Editing a nanobody against ArsD

The surface this nanobody covers on ArsD, a bacterial arsenite metallochaperone, takes in a strand, a neighbouring helix and the loops around them. It mixes hydrophobic side chains with charged ones, most of them acidic.

Target sequence: MSKVSLYEPAMCCDTGVCGPGVDTELLRVSSIIQTLEKTDGVEVERFNLTGNPGAFVENAKIGELLQSKGADILPVVLLDGEIVKMAGYPSNEEFSVYTGINFSEGKKEQQANNCCSPSSGCC

Starting nanobody: EVQLVESGGGLVQPGGSLRLSCAASGSIGSINREAWYRQAPGKGRELVAGIARSGRTGYADSVKGRFTISRDNAKNTLYLQMNSLRPEDTAVYYCAFLIFDYEEGSSVLYWGQGTLVTVSS

Folding the sequences together gives this model.
């Protein structure tokens, strides 16, 4: 079983879709996390400083990183308790190596789905 | 800098076997994960097999029972034993190493150049 732990900076909402700008990287990562949540043999968890401050204290490696390097090292990804990414989100290929799940490569997330529609409020 | 060199590809008949090797050289840090990927013509790169630092292995459903991933930690070499090969296994095979990079403070993913495996009568 692979355990993937994502520690993120403070966020204005849980989905990463906030305000007038849509962060396509956060949409991509959220889609991957949803896939991992449905996958046997992979355990995934996601924490951010706004919603889960206790998690950043409970993990000694994360706590030490924040004390020594500050919050600019977020996001941080742990794989089975080992740091594998800092200051950025993993690529689809990196997530595939972490988890053994084959993610689409070289293709953008579905960008045409009304993210910029004024009626939805999503964009 | 890390270099990965694959070898062992070639032409083989259906039902045959090949053994791929991936040798890592250069400034190698602590290896977190090692994997084999493949890319068939007109398709994206897909994960074939992986091995974790703990030694736990994982395989794509299409190759389970036919392929075996292994490593030699003393030589920093990853292997893929491919048995009962089928035409659909035809692809360029790539190794990938997730290696801790002290200067970045994280692990970095390295790719080899690829080795061609062709399974045809």
């Amino acid at each position: 079983m692979s355990k993937v732990s994502l520690y993120e900076p403070a966020m204005c909402c849980d989905t990463g879709v906030c305000g007038p700008g849509v962060d396509t990287e956060l949409l991509r990562v959220s889609s991957i996390i949803q896939t991992l949540e449905k996958t046997d043999g992979v355990e995934v968890e996601r924490f951010n400083l706004t919603g889960n401050p206790g998690a950043f204290v409970e993990n000694a490696k994360i706590g030490e990183l924040l004390q020594s390097k500050g919050a600019d090292i977020l996001p941080v990804v742990l794989l089975d308790g080992e740091i594998v990414k800092m200051a950025g989100y993993p690529s689809n290929e990196e997530f595939s190596v972490y988890t053994g799940i084959n993610f689409s490569e070289g293709k953008k997330e579905q960008q045409a789905n009304n993210c910029c529609s004024p009626s939805s409020g999503c964009c | 800098e890390v270099q990965l060199v694959e070898s062992g590809g070639g032409l083989v008949q259906p039902g045959g076997s090949l053994r791929l090797s991936c040798a890592a050289s250069g400034s190698i840090g602590s290896i977190n994960r090692e994997a084999w990927y493949r890319q068939a013509p007109g398709k994206g790169r897909e994960l074939v097999a992986g091995i974790a630092r703990s030694g736990r292995t994982g395989y794509a459903d299409s190759v389970k029972g036919r392929f075996t991933i292994s490593r030699d930690n003393a030589k920093n070499t990853l292997y893929l034993q491919m048995n009962s090969l089928r035409p659909e296994d035809t692809a360029v095979y790539y190794c990938a190493f997730l290696i801790f990079d002290y200067e970045e403070g994280s692990s970095v993913l390295y790719w080899g150049q690829g080795t061609l495996v062709t399974v045809s009568s």

All structures and outcomes here are computed, with each edit's effect inferred from a predicted complex and nothing measured. Numbering runs sequentially along each chain, without an antibody numbering scheme. Edits are always in the binder, and each step is compared with the best design so far.

Step 1. With S to L at position 106, predicted binding trails that of the starting design. The serine, in CDR3, lies against K85 and M86 on the target's strand. Leucine might seem a natural partner for methionine, but this variant has no reliable placement on the target, so its contacts offer no explanation. The serine stays.

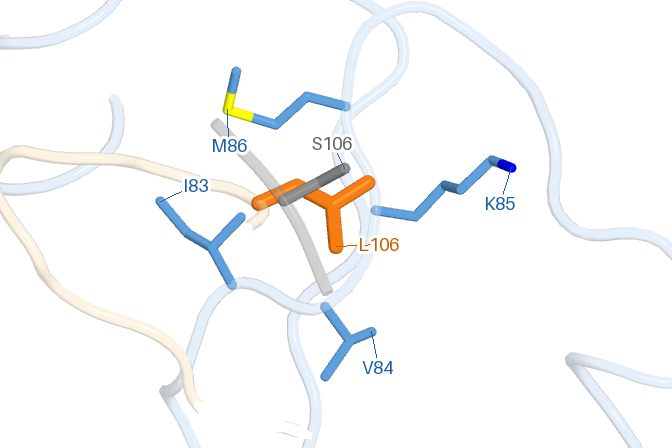
S to L at position 106 beside target I83 to M86, with the old side chain gray, the new one orange and target residues blue. Dashes in these pictures mark polar contacts in a single prediction; the text counts only contacts that most of the models share.

Step 2. The binder is altered by R to K at position 33, R to Q at position 53 and L to F at position 98, and its predicted grip loosens. R33 in CDR1 forms a salt bridge with target D80, hydrogen-bonds to S2 and the Y98 backbone, and touches L79. Binder R53 in CDR2 pairs with target E82, while L98 in CDR3 rests on target V84 and Y98. The variant has no convincing pose, and blame cannot be divided among the edits. All are dropped.

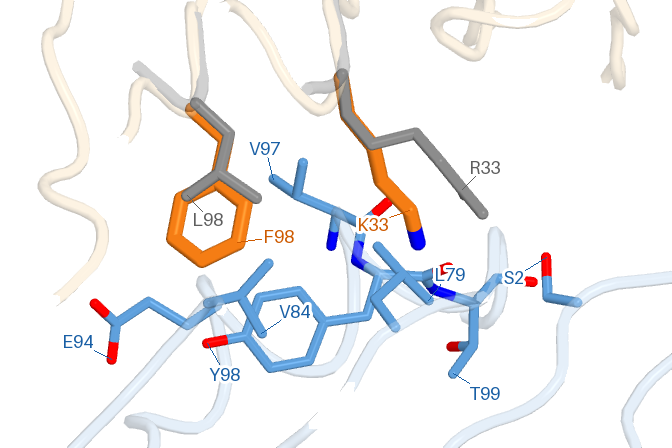
R to K at position 33 and L to F at position 98, overlaid on the earlier pose near target S2, L79, V84 and Y98.

Step 3. Due to W at position 33 in place of R, the modelled interaction is undermined. No trustworthy pose emerges. Tryptophan is large but uncharged, so it cannot reproduce the salt bridge to target D80, which is a plausible reason. Arginine remains.

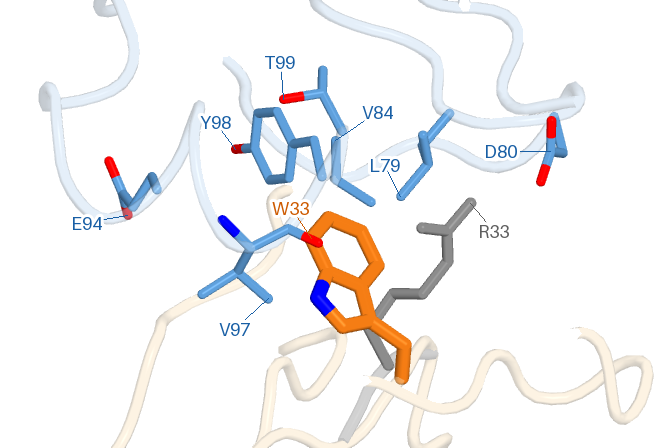
R to W at position 33, overlaid on the earlier pose near target L79, D80 and Y98.

Step 4. Given E to M at position 34, E to Y at position 103 and S to R at position 106, the binder's hold is expected to tighten. Positions 34 (CDR1) and 103 (CDR3) make no lasting target contact before or after. R106 keeps the serine's contacts with target K85 and M86, reaches I83 and hydrogen-bonds to the V84 backbone. Nearby, binder S107 shifts its backbone hydrogen bond from V84 to I83. Binder N32 gains a hydrogen bond to target E82, and R33 now touches V97.

The arginine is the visible change, but removing glutamates could also help against an acidic surface, so the credit belongs to the set. All three edits carry forward.

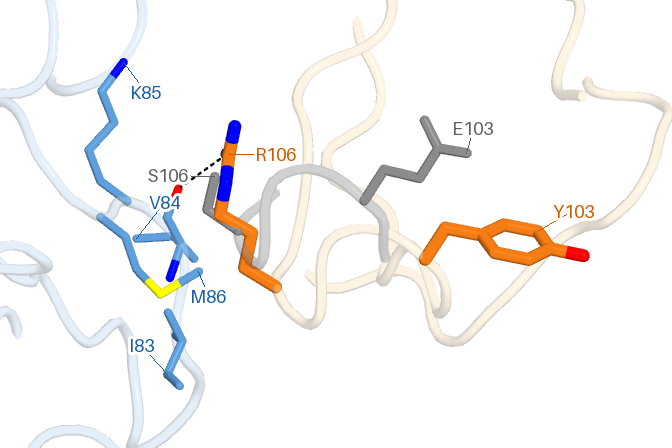
S to R at position 106 and E to Y at position 103, with target I83, V84, K85 and M86.

Step 5. With G to S at position 29, E to T at position 104 and R to E at position 106, the binder is predicted to grip far worse. G29 in CDR1 has no stable target contact, and E104 in CDR3 only grazes target M86. Replacing R106, which lies along the strand, is the obvious suspect, but the edits come together and the resulting pose is too uncertain to read. None is kept.

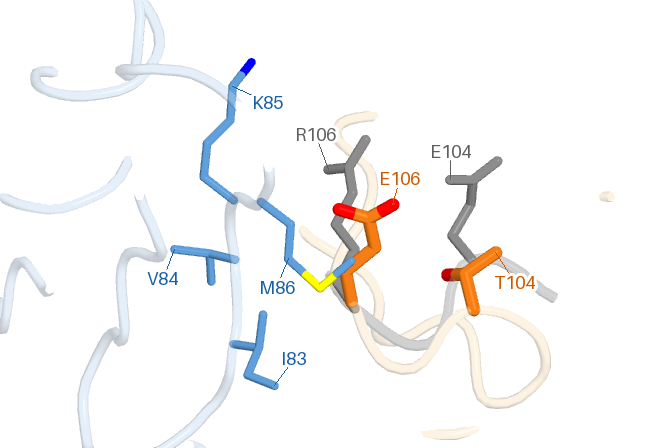
R to E at position 106 and E to T at position 104, with target I83 to M86.

Step 6. With S to Y at position 107, computed binding surpasses that of the best design so far. Like serine, this CDR3 tyrosine touches target V84 and makes a backbone hydrogen bond to I83, but it also lies against E82. Binder N32 loses its hydrogen bond to E82. The ring probably more than compensates by covering more of the strand. Y107 is adopted.

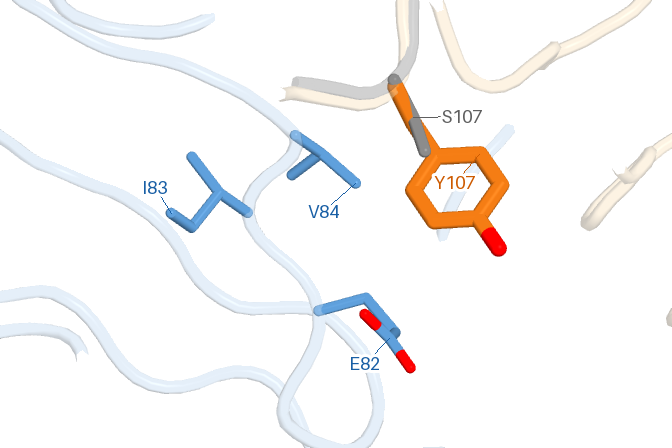
S to Y at position 107, with target E82, I83 and V84.

Step 7. Changing Y to G at position 107 loosens the predicted grip. The backbone bond to target I83 survives, but this position's packing on E82 and V84 disappears, although binder R106 picks up contact with V84. Together with step 6, this suggests that the side chain adds something beyond the backbone pairing. Tyrosine stays.

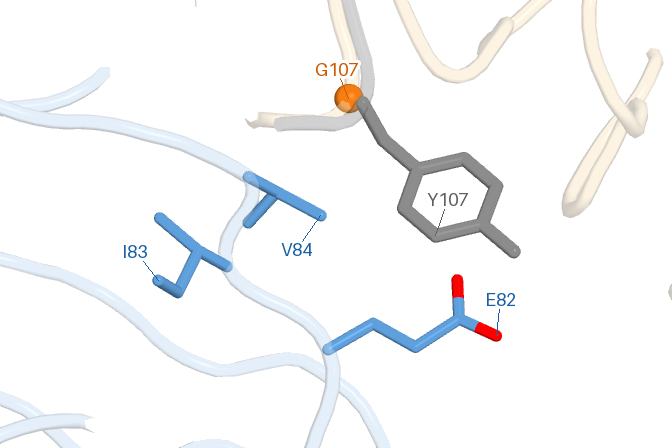
Y to G at position 107, with target E82, I83 and V84.

Step 8. After R to L at position 106, the modelled interaction is essentially undisturbed. Leucine gives up the hydrogen bond to the target's V84 backbone but packs along I83, V84, K85 and M86. Positive charge therefore seems dispensable here. Leucine fared worse than serine in step 1, so its effect may depend on the surrounding sequence, which has since changed. With no gain, R106 remains.

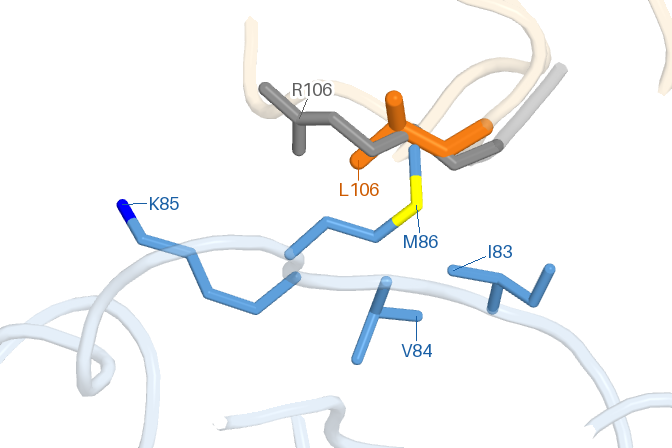
R to L at position 106, with target I83, V84, K85 and M86.

Step 9. With M to E at position 34, the binder's hold is expected to stay about the same. Neither residue makes a persistent target contact. Since this reverses part of step 4, that gain more likely comes from position 103, position 106 or both. M34 is retained.

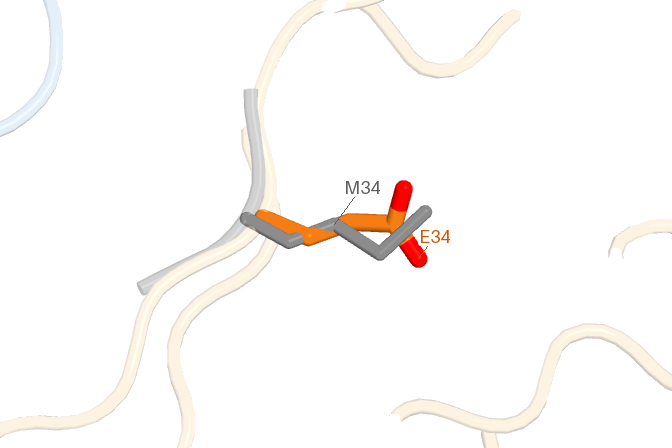
M to E at position 34, with no target residue close enough to be drawn.

Step 10. With R to Y at position 33, the binder grips far worse in the prediction and finds no dependable pose. Arginine links target S2, D80 and the Y98 backbone while lying against L79 and V97. Tyrosine, like tryptophan earlier, offers bulk and a hydrogen-bond donor but no charge, which apparently is not enough. The edit is discarded.

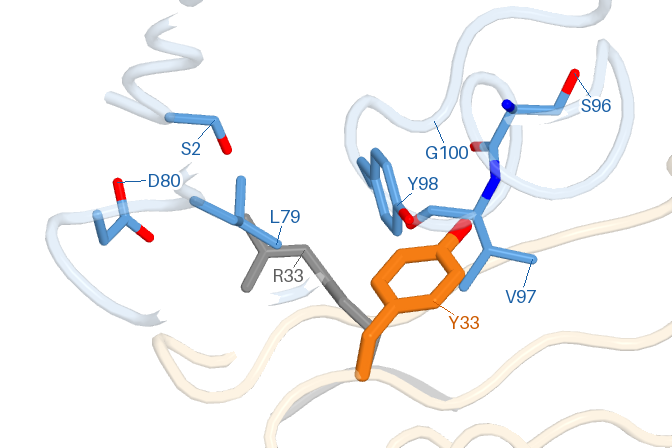
R to Y at position 33, overlaid on the earlier pose near target S2, L79, D80, V97 and Y98.

Step 11. For L to V at position 109, predicted binding resembles that of the best design so far. Both side chains at this CDR3 position sit against E94 and V97 on the target's helix. Other helix contacts reshuffle: for example, binder Y37 gains a hydrogen bond to the V97 backbone, while R33 stops touching V97. A smaller aliphatic residue seems sufficient, but L109 stays.

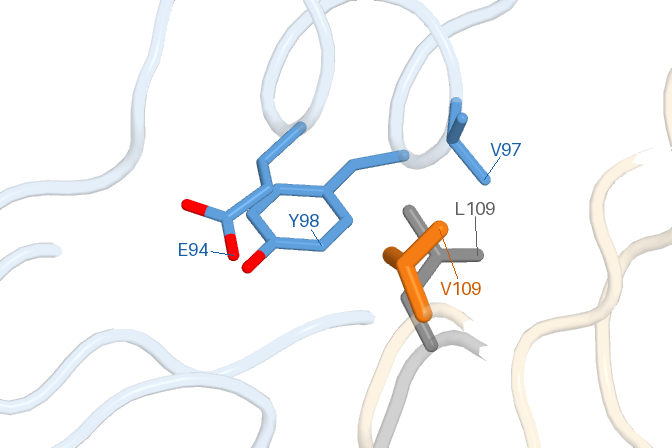
L to V at position 109, with target E94, V97 and Y98.

Step 12. The binder is altered by N to V at position 32, R to Y at position 56 and L to A at position 98, and its predicted grip loosens greatly. Beforehand, N32 in CDR1 only brushes target L79 and E82, R56 in CDR2 hydrogen-bonds to S2, and L98 leans on target Y98. Alanine could leave a hydrophobic gap, but without a credible pose or separate edits, that is a guess. The set is dropped.

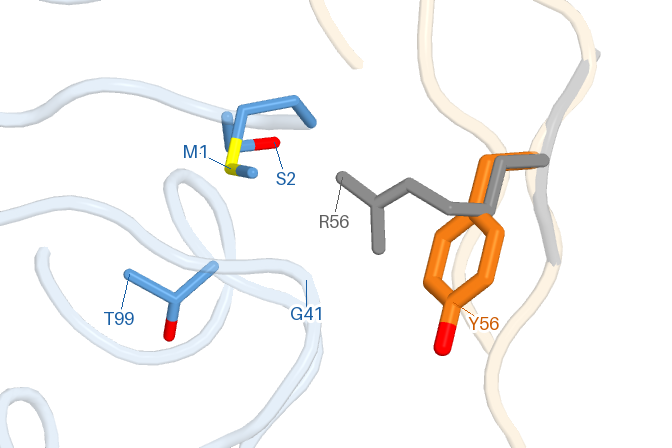
R to Y at position 56, overlaid on the earlier pose near target M1, S2, G41 and T99.

Step 13. Due to R to T at position 33, the computed interaction is severely undermined. This time the pose is readable. Threonine keeps the contact with target V97 but loses L79, the D80 salt bridge and the hydrogen bonds to S2 and Y98. It seems to lack both the reach and the charge this spot calls for, so R33 stays.

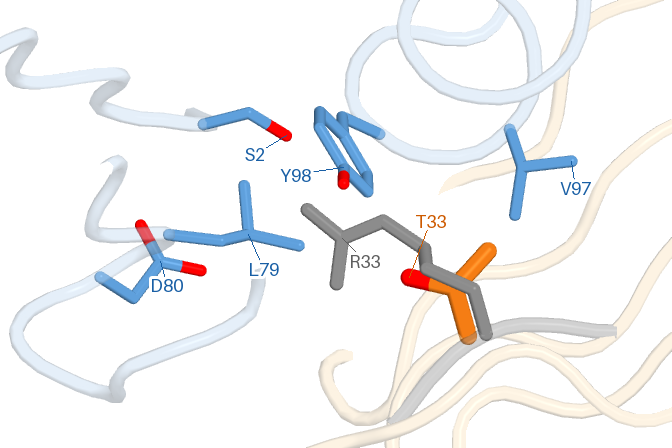
R to T at position 33, with target S2, L79, D80, V97 and Y98.

Step 14. With R to A at position 33, R to Y at position 56 and L to Y at position 109, the binder's hold is expected to loosen sharply. The complex cannot be placed with confidence. Alanine cannot supply R33's polar network, which might be enough to explain the loss. The tyrosines, replacing binder residues that meet target S2 and the helix, cannot be judged separately. Nothing carries forward.

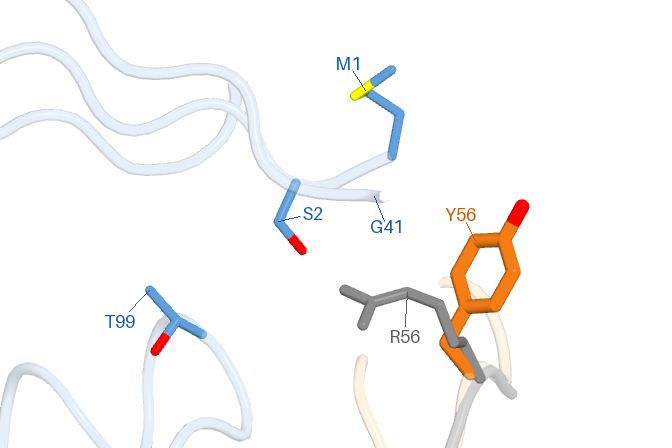
R to Y at position 56, overlaid on the earlier pose beside target M1, S2, G41 and T99.

Step 15. With R to N at position 33, R to K at position 106 and L to R at position 109, the modelled grip is far worse, and no pose is well supported. Asparagine is too short and neutral to copy R33's pairing with target D80, and arginine at 109 would bring a charge next to hydrophobic V97. Either could matter, and the lysine's effect along the strand is unknown. All are rejected.

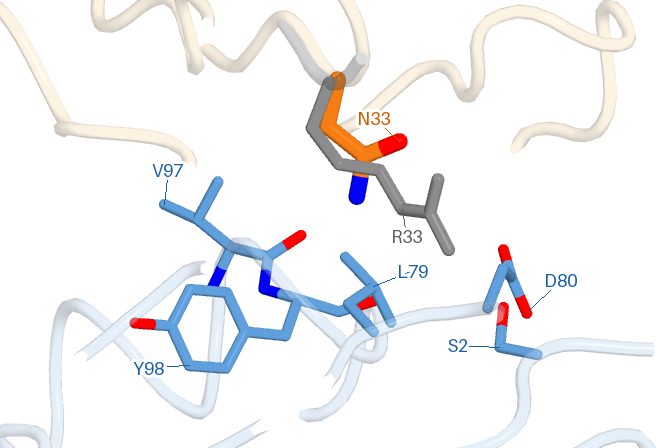
R to N at position 33, overlaid on the earlier pose near target S2, D80 and Y98.

Step 16. With L to T at position 98, predicted binding falls far behind that of the best design so far. Threonine still touches target Y98, so the contacts alone don't explain the drop. A shorter, more polar side chain may fill this hydrophobic spot poorly or support CDR3 less well. Leucine is kept.

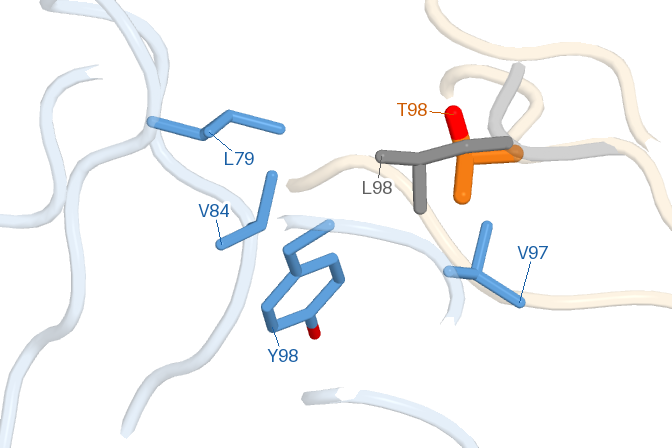
L to T at position 98, with target L79, V84, V97 and Y98.

Step 17. Changing G to F at position 58 tightens the predicted grip. This CDR2 glycine has no regular target contact, whereas phenylalanine lies on G100 in the loop after the target's helix. Binder R33 and Y37 both gain hydrogen bonds to the V97 backbone, though Y37 loses its packing there. A target glycine leaves its backbone exposed, which probably suits a flat ring. F58 carries forward.

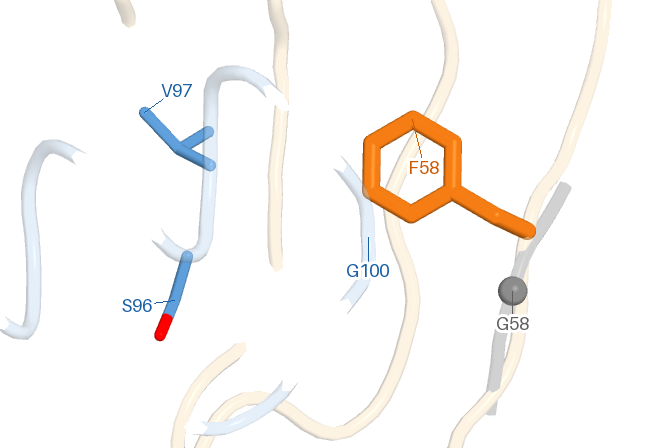
G to F at position 58, with target S96, V97 and G100.

Step 18. Due to L to E at position 98, the modelled interaction is badly undermined, and the binder has no reliable position. Leucine rests on target Y98, near L79 and V84, and burying a carboxylate there would probably be costly. As with threonine, a polar replacement appears ill suited. L98 stays.

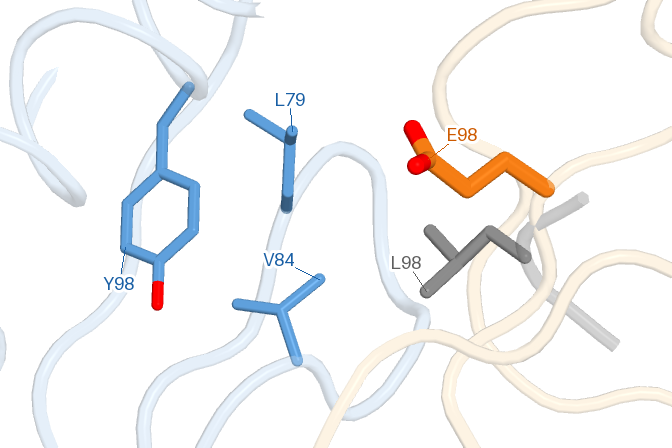
L to E at position 98, with target L79, V84 and Y98.

The best design overall comes from step 17. It carries E to M at position 34, G to F at position 58, E to Y at position 103, S to R at position 106 and S to Y at position 107. Its modelled interface is confident, and its predicted binding is far better than the start's.

Final nanobody: EVQLVESGGGLVQPGGSLRLSCAASGSIGSINRMAWYRQAPGKGRELVAGIARSGRTFYADSVKGRFTISRDNAKNTLYLQMNSLRPEDTAVYYCAFLIFDYYEGRYVLYWGQGTLVTVSS

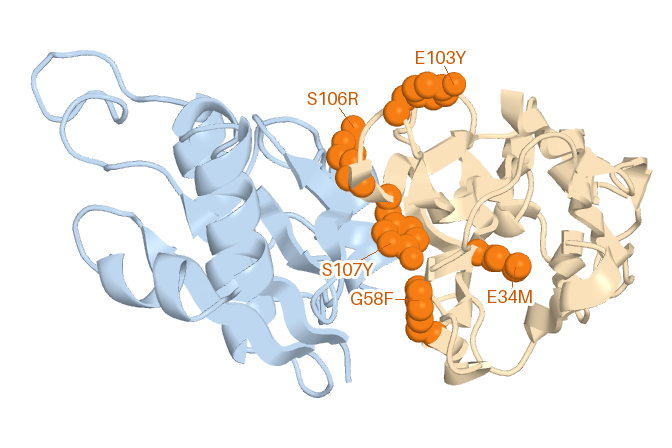
The whole final complex, with the target pale blue, the binder pale orange and side chains that differ from the start as orange spheres.

So what does this target want? The predictions favor arginine at binder position 33, reaching target D80, S2 and the backbone of V97 and Y98, and leucine at 98 against target Y98. They favor aromatic rings at 107, over E82 and V84, and at 58, over G100. Along the strand, position 106 takes arginine or, in the improved background, leucine. On the helix, position 109 takes leucine or valine. Binder R53 pairs with E82, and framework residues Y37, L47 and W111 meet the helix and its following loop, though none of these is tested alone. Position 34 accepts methionine or glutamate. The things to avoid are neutral replacements for R33, polar residues at 98 and stripping away the side chain at 107.